Interviewer: The target is the bacterial Fe-S cluster assembly protein HesB: MNAVPQTLADLKSAIADQHSVLSKRLRQVAQYVMDNPNAIAFGTVAVIAKDASVHPSTLVRFANAFGYSGFSEMQRLFQQKLIQESPSYTERIRIAREELGDDSRDTPLQLLSQFAGASAVALDQLCESISEEDLERAVDILAAAEATHVVGVRRAFVVATYFAYALRHIDRRAYLIDGVGGMYAEQGGAIGKRDAIIATSFHPYAPETQDVAKAAVERGVPLILITDSQLSPLAALASVCFVVRDAEVHGFRALGSTLCLAQALSISLAYRVDKQTVAG

The starting design is a 68-residue minibinder: QDFFSELSSEERFLLILGIRSYLRKQGMSSDDIREEIREIQQQWREDQAEQAEIQAALNDEDDDDDDD

Here is the predicted structure of the unmutated complex.
């Protein structure tokens, strides 16, 4: 008894081996499948049956003849091949941005699916793009700091707010530089020489964030930068620079990868501080 | 079996991207591709019920019917 083919290549081999013993209708399906694999990948039984000039039940019988529980199980092999032959991760993100960047009127569920899919791809790439050395150095800086000041403007404010929240929840002194009252400079001036600053800065790189971070670095305060480009204005001043490529759908930039990094740094710091306390 | 339920969220998204890439290589415009993707997604929901009905009929069928 032959095993159920688990790849499209195995299925094609099985079809070729059994072709002469298939019924007339099943041979017709076999020929269509061999000639039109992409049509199988995304077609319905109704559409495929019409195009192959067979009854829809013949498609299901074909799948059953090769050991599948139904047509969709066989179809999955064709879909998996199409998924595997998709452009590289970076190219897929680029194509999605270019083709979905118009003013689409997708349903909320379709938009959720698009953001979820693009974010999953960006998260897979995140660990490969961030060095262990940089992570360790950032945790060292935060652990040695008496207090940590966090700054970010516009959507980077969300990341800064999360950092302040997370650091406070692990009993670290953390201050959000939020510019209330227009007082970015004054809030930045309160940064002590034994403190650290975390700046999150994405294109177009708000001048408020730059001014605060530059002033802190001039006083010898170590800067941890989270940004979207190695060419970011603050990159050369940073003690540690994390370049994070978050997902983008329809021109809207996600924060999922950036927040994942922020959480990993905060929890890593918690473990480091707890270990130092026990050891000391 | 729901076509969508057999694939993870990520696999469904990657499949849509793969289909878009394929249709673009066939020379379709961005507008035509968008319409085709919408139509494919609509059809996927309906197709699951049809496949299940066909499978149930085949499991219970006495093979008297001839397709000739």
């Amino acid at each position: 008894m032959n095993a159920v083919p688990q790849t499209l290549a195995d299925l094609k081999s099985a079809i070729a081996d059994q072709h002469s013993v298939l019924s007339k209708r099943l041979r017709q399906v076999a020929q269509y499948v061999m000639d039109n694999p992409n049509a199988i990948a995304f077609g319905t039984v109704a559409v495929i049956a019409k195009d192959a000039s067979v009854h829809p039940s013949t498609l299901v019988r074909f799948a059953n003849a090769f050991g599948y529980s139904g047509f969709s199980e066989m179809q999955r092999l064709f879909q998996q091949k199409l998924i595997q032959e998709s452009p590289s991760y970076t190219e897929r993100i680029r194509i999605a941005r270019e083709e979905l960047g118009d003013d689409s009127r997708d349903t909320p569920l379709q938009l959720l699916s698009q953001f979820a899919g693009a974010s999953a791809v960006a998260l897979d790439q995140l660990c490969e793009s961030i060095s262990e050395e940089d992570l360790e150095r950032a945790v060292d800086i935060l652990a040695a700091a008496e207090a940590t000041h966090v700054v970010g403007v516009r959507r980077a404010f969300v990341v800064a707010t999360y950092f302040a929240y997370a650091l406070r929840h692990i009993d670290r002194r953390a201050y959000l530089i939020d510019g209330v009252g227009g007082m970015y400079a004054e809030q930045g001036g309160a940064i002590g020489k034994r403190d650290a600053i975390i700046a999150t800065s994405f294109h177009p790189y708000a001048p408020e964030t730059q001014d605060v971070a530059k002033a802190a670095v001039e006083r010898g305060v170590p800067l941890i930068l989270i940004t979207d480009s190695q060419l970011s204005p603050l990159a050369a001043l940073a003690s540690v620079c994390f370049v994070v490529r978050d997902a983008e759908v329809h021109g809207f930039r996600a924060l999922g990868s950036t927040l994942c990094l922020a959480q990993a740094l905060s929890i890593s710091l918690a473990y480091r501080v707890d270990k130092q306390t026990v050891a000391g | 079996q729901d076509f969508f339920s057999e694939l993870s969220s990520e696999e469904r998204f990657l499949l849509i991207l793969g289909i878009r890439s394929y249709l673009r290589k066939q020379g379709m415009s961005s507008d035509d591709i968008r319409e085709e993707i919408r139509e494919i997604q609509q059809q996927w929901r309906e197709d699951q019920a049809e496949q299940a009905e066909i499978q149930a009929a085949l499991n219970d069928e006495d093979d008297d019917d001839d397709d000739d």

How does it sit?

Designer: It has no reliable predicted placement on the target. All structures and binding effects here are computed rather than measured.

Interviewer: Does F13Q+I40T improve binding, or is it a liability?

Designer: It improves predicted binding and becomes the current lead. A defined pose appears, with T40 in the binder's second helix against target F42, and Q13 in the first helix grazing target E248. Both swaps replace hydrophobic side chains with polar ones, but their effects can't be separated.

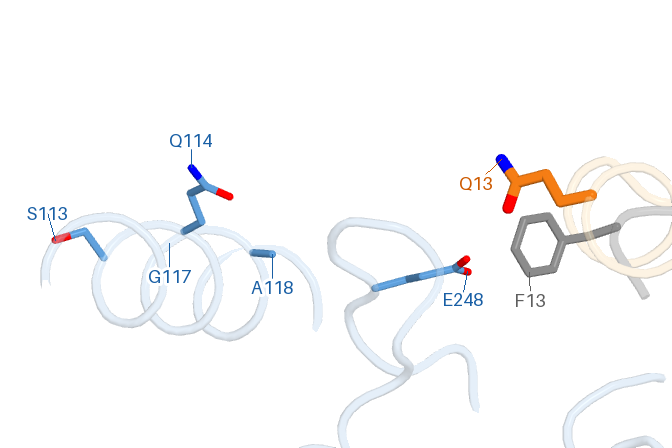
F13Q, with the old side chain gray, the new one orange, and target residues including Q114 and E248 blue. Here and below, any dashes link polar atoms that lie close in one sampled model; the text counts only contacts that most of the models share.

Interviewer: Can you tell me whether L15F improves affinity?

Designer: Yes, predicted affinity improves, and the swap is kept. Leucine in the first helix lies against target Q79, L82 and I83; phenylalanine keeps those and adds A41. The larger ring may fill this mostly hydrophobic patch better. The pose shifts, and binder W44 gains a hydrogen bond to the backbone of target F42.

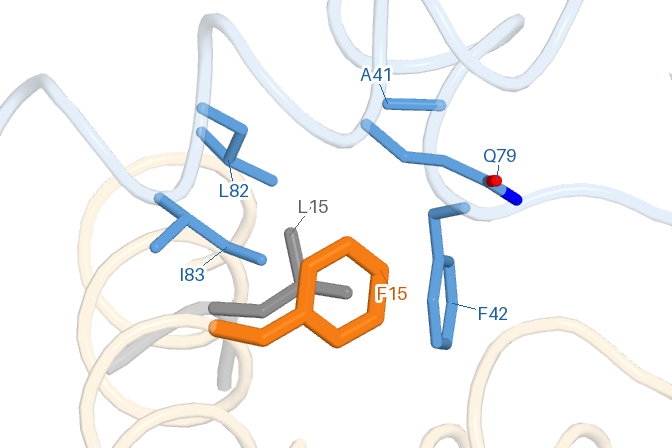
L15F with target A41, F42, Q79, L82 and I83.

Interviewer: Would S30P tighten or loosen the grip?

Designer: Neither, by the prediction, so the current lead stays. Serine in the second helix hydrogen-bonds to target E98, while proline only rests against it. New polar contacts with target E91 may offset that loss and a broken salt bridge to target R253.

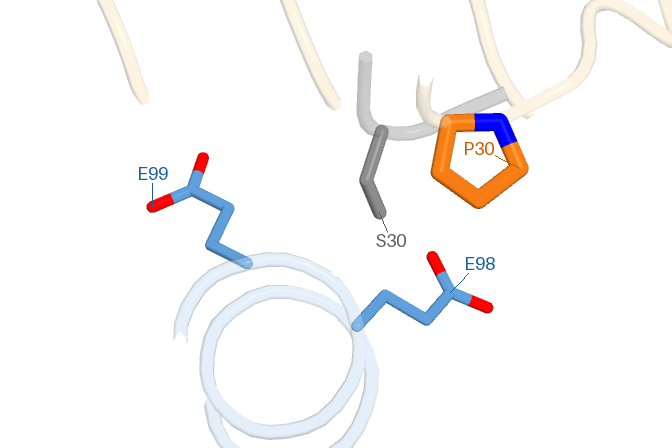
S30P with target E98 and E99.

Interviewer: Q51E would impair recognition of the target. True?

Designer: True, modelled recognition suffers, and the swap is dropped. Glutamine in the second helix touches target V45, F71 and S72, bonding to the S72 backbone. Glutamate trades V45 for G70 and adds a hydrogen bond to S72. Those local contacts don't explain the decline, though the pose shifts and binder I19 leaves target L82.

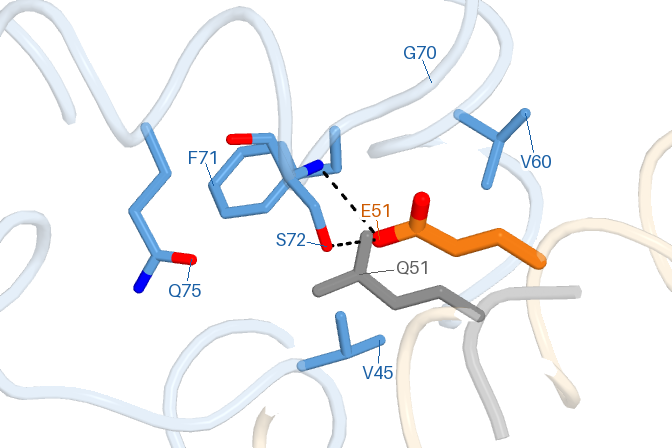
Q51E with target V45, G70, F71 and S72.

Interviewer: Is R24K+E50T+Q55S a help or a liability?

Designer: A predicted liability, so it is set aside. Binder position 24 moves its salt bridge from target E98 to E99, and position 50 loses a faint touch on target A46. Binder Q55 lies against target V60 and hydrogen-bonds to N64, while serine seems too short to keep that bond. Any of the three could be responsible.

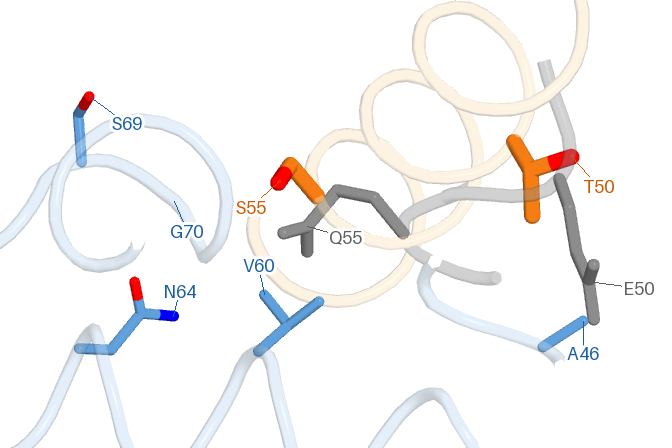
Q55S and E50T with target A46, V60 and N64.

Interviewer: Does I54M+E61G raise affinity?

Designer: No, computed affinity drops, and neither is kept. Methionine meets the same target residues as isoleucine: P56, S57 and V60. Glycine removes the salt bridge from binder E61 to target R61 and tends to destabilize helices, a plausible cost that isn't isolated here.

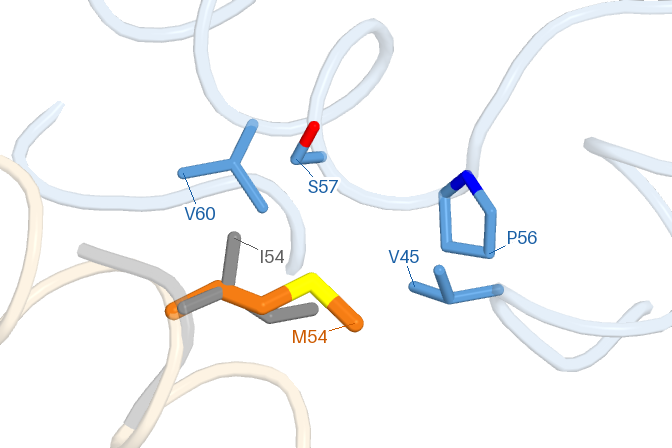
I54M with target P56, S57 and V60.

Interviewer: Would I16T+I19M+Q48L tighten or loosen the grip?

Designer: Tighten it, in the prediction, making this variant the current lead. Binder position 16 has no stable contact either way, 48 still grazes target S72, and 19 keeps target F42 but loses L82. The pose shifts, bringing binder F3, L14 and F15 against target Q80, Y89 and F42, respectively. That resettling may matter more than the swapped residues' own contacts.

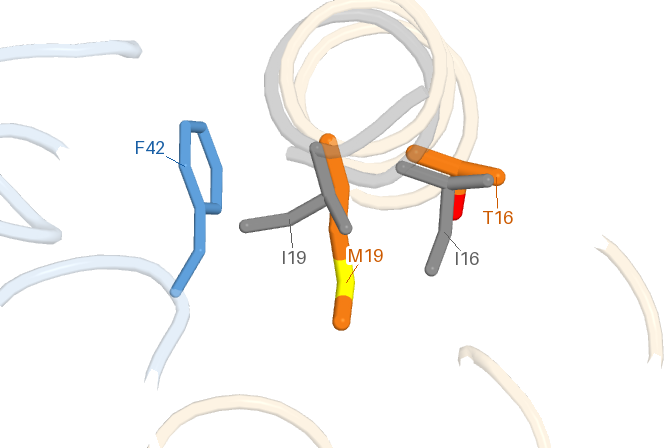
I19M and I16T with target F42, the old binder overlaid on the new pose.

Interviewer: S21Q+S29G would impair recognition. True?

Designer: Not true; predicted recognition stays steady, and the current lead stands. Binder S21 hydrogen-bonds to target E99, whereas glutamine just brushes A96 in a shifted pose, so that bond seems dispensable. Binder position 29, in a loop, makes no lasting contact either way.

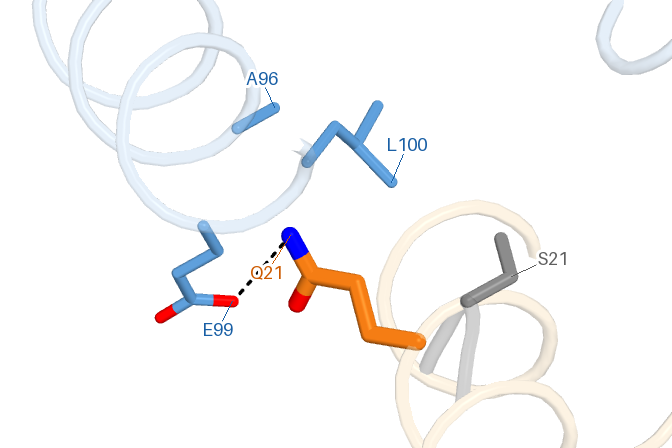
S21Q with target A96, E99 and L100.

Interviewer: Does L7M+Q43I improve binding or hinder it?

Designer: It hinders modelled binding and is discarded. Binder loop position 7 still meets target I83, but isoleucine at 43 only skims target T44, where glutamine sits snugly. As the pose shifts, binder T40 leaves target T44 and binder W44 stops packing against target F42. Those losses may outweigh the gains elsewhere.

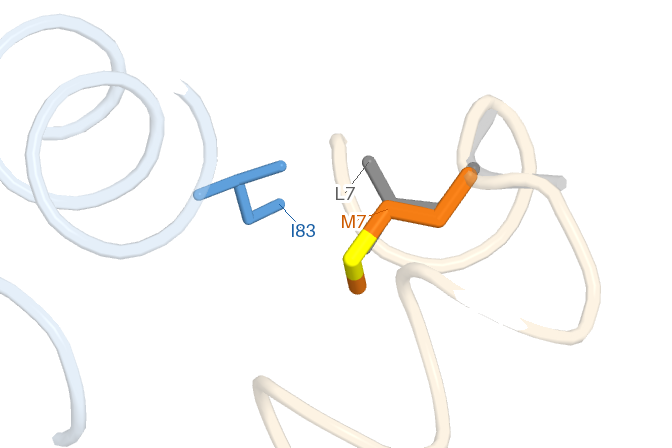
L7M with target I83.

Interviewer: Tell me whether R24W+T40K+I54M improves affinity.

Designer: No, expected affinity drops, so the current lead is unchanged. Binder R24 hydrogen-bonds to the target backbone at L100, G101 and D103, while tryptophan finds no stable partner. Lysine at 40 trades contact with target T44 for a bond to the F42 backbone, and methionine trades target S57 for V45. Both variants containing I54M fare worse, but neither isolates it.

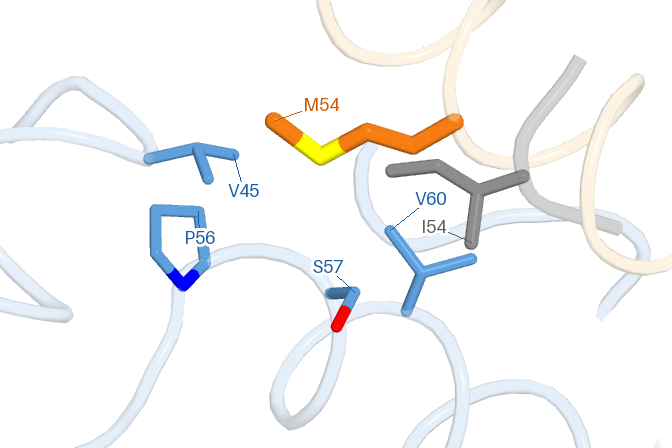
I54M with target V45, P56, S57 and V60.

Interviewer: Would G18L+S30P make the grip tighter or looser?

Designer: Tighter, as modelled, and both join the current lead. Glycine in the first helix hardly reaches target F42, whereas leucine packs against it. Binder position 30 has no persistent contact before or after. Covering the aromatic ring is the likelier cause, since S30P alone is neutral, though on an earlier lead.

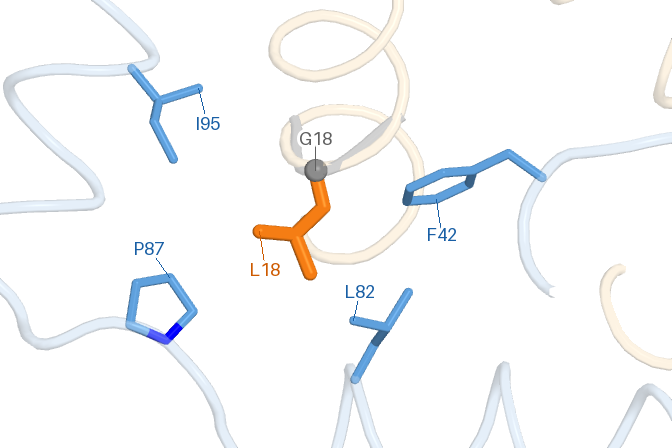
G18L with target F42, L82, P87 and I95, the old binder overlaid on the new pose.

Interviewer: Q13A+D65G would impair recognition. Is that true?

Designer: No, computed recognition holds level, and the swaps aren't adopted. Neither binder position engages the target consistently, before or after, so there is probably little to gain or lose.

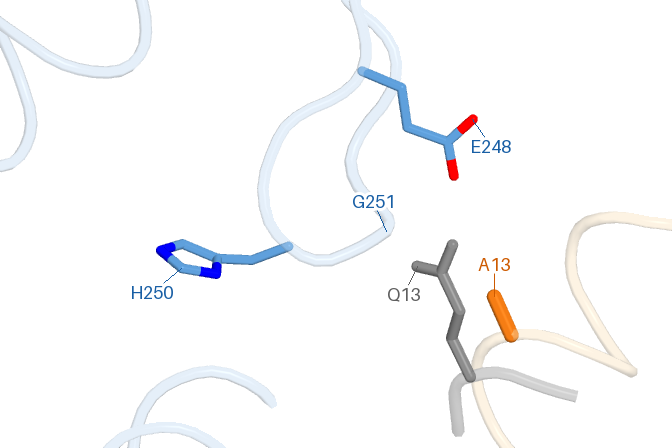
Q13A with target E248, H250 and G251.

Interviewer: On the current lead, is Q51E an improvement or a liability?

Designer: Neither; it's predicted to be neutral, so glutamine stays. Both side chains hydrogen-bond to target S72 and to the backbone of F71 and S72, while packing moves from V60 to V45 and S72. The same swap hurts an earlier lead, which suggests its effect depends on the surrounding sequence and pose.

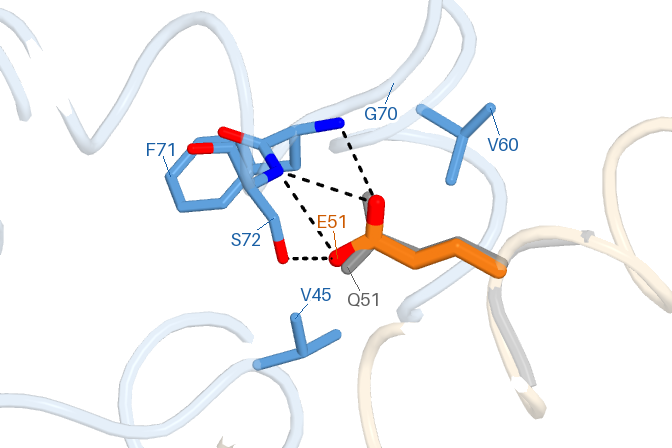
Q51E with target V45, V60, F71 and S72.

Interviewer: Does Q13A+Q51E+D65G improve affinity?

Designer: No, predicted affinity is steady, and the current lead remains. Binder E51 preserves the hydrogen bonds, A13 now grazes target E248, and binder G65 has no regular partner. Combining these neutral changes reveals no hidden benefit.

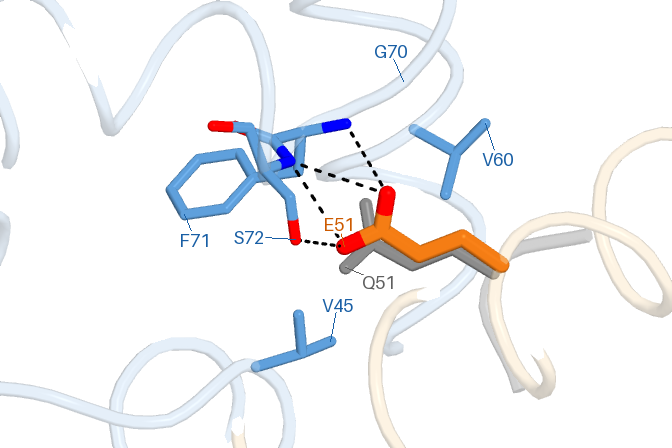
Q51E with target V45, V60, F71 and S72, the old binder overlaid on the new pose.

Interviewer: Would Q13D+L17R+W44E tighten or loosen the grip?

Designer: Loosen it greatly, in the prediction; no reliable pose remains, and the variant is rejected. In the current lead, Q13 has no stable contact, L17 rests on target A96, and binder W44 covers target F42 and T44 while bonding to the G43 backbone. Putting charges in place of those two hydrophobic residues probably disrupts the fit, although no single swap can be blamed.

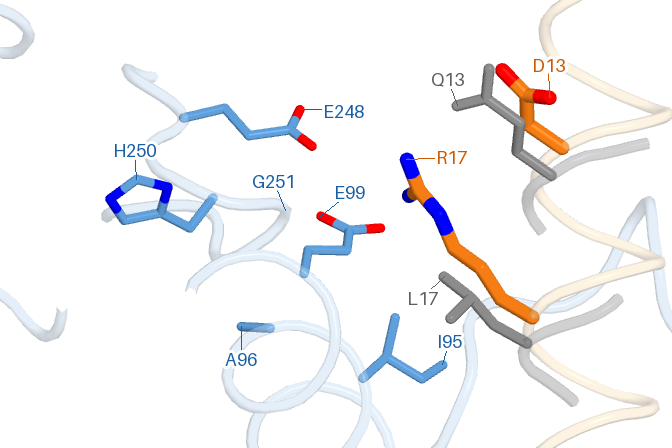
L17R and Q13D with target I95, A96, E99 and E248.

Interviewer: L14E+S21H+Y22F would impair recognition. True?

Designer: Not true; modelled recognition is about the same, so the variant isn't carried forward. Glutamate at 14 loses target I83 but adds a salt bridge to its neighbour across the interface, R92, perhaps an even trade. Histidine loses a faint contact with target E99. Phenylalanine keeps tyrosine's contacts with target N38, A39 and F42, suggesting the ring matters more than the hydroxyl. The salt bridge to target R61 also disappears.

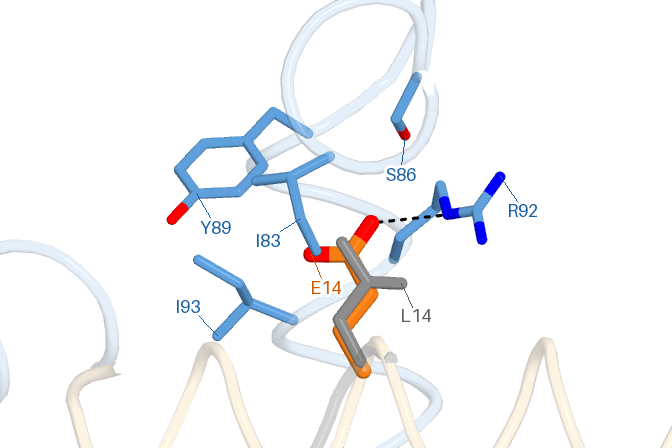
L14E with target I83, Y89 and R92, the old binder overlaid on the new pose.

Interviewer: Which design is best overall?

Designer: The one carrying F13Q+L15F+I16T+G18L+I19M+S30P+I40T+Q48L. Its predicted binding is far better than the start's, with a confidently modelled interface. Its sequence is: QDFFSELSSEERQLFTLLMRSYLRKQGMSPDDIREEIRETQQQWREDLAEQAEIQAALNDEDDDDDDD

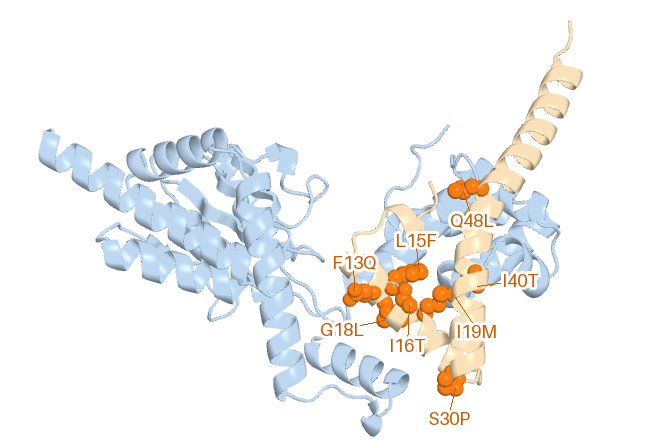
The final complex, with the target pale blue, the binder pale orange and side chains that differ from the start as orange spheres.

Interviewer: What does this target want from a binder?

Designer: The predictions favor aromatic and other hydrophobic side chains around target F42, supplied by binder F15, L18, M19, Y22 and W44. Binder L14 and F15 extend that surface to target I83, and binder L17 covers target A96.

Along the second helix, they favor a mixture. Polar binder T40 and Q43 sit against target T44, while binder Q51 and Q55 offer hydrogen bonds to target S72 and N64. Aliphatic binder I54 and L58 cover target V60. Acidic binder E6 and E61 pair with target R76 and R61, though the latter bridge appears dispensable.

Binder positions 29, 30 and 65 look tolerant. On the evidence of combined swaps, the predictions argue against shortening Q55, disturbing the packing around target T44 and, above all, putting charges in place of binder L17 and W44.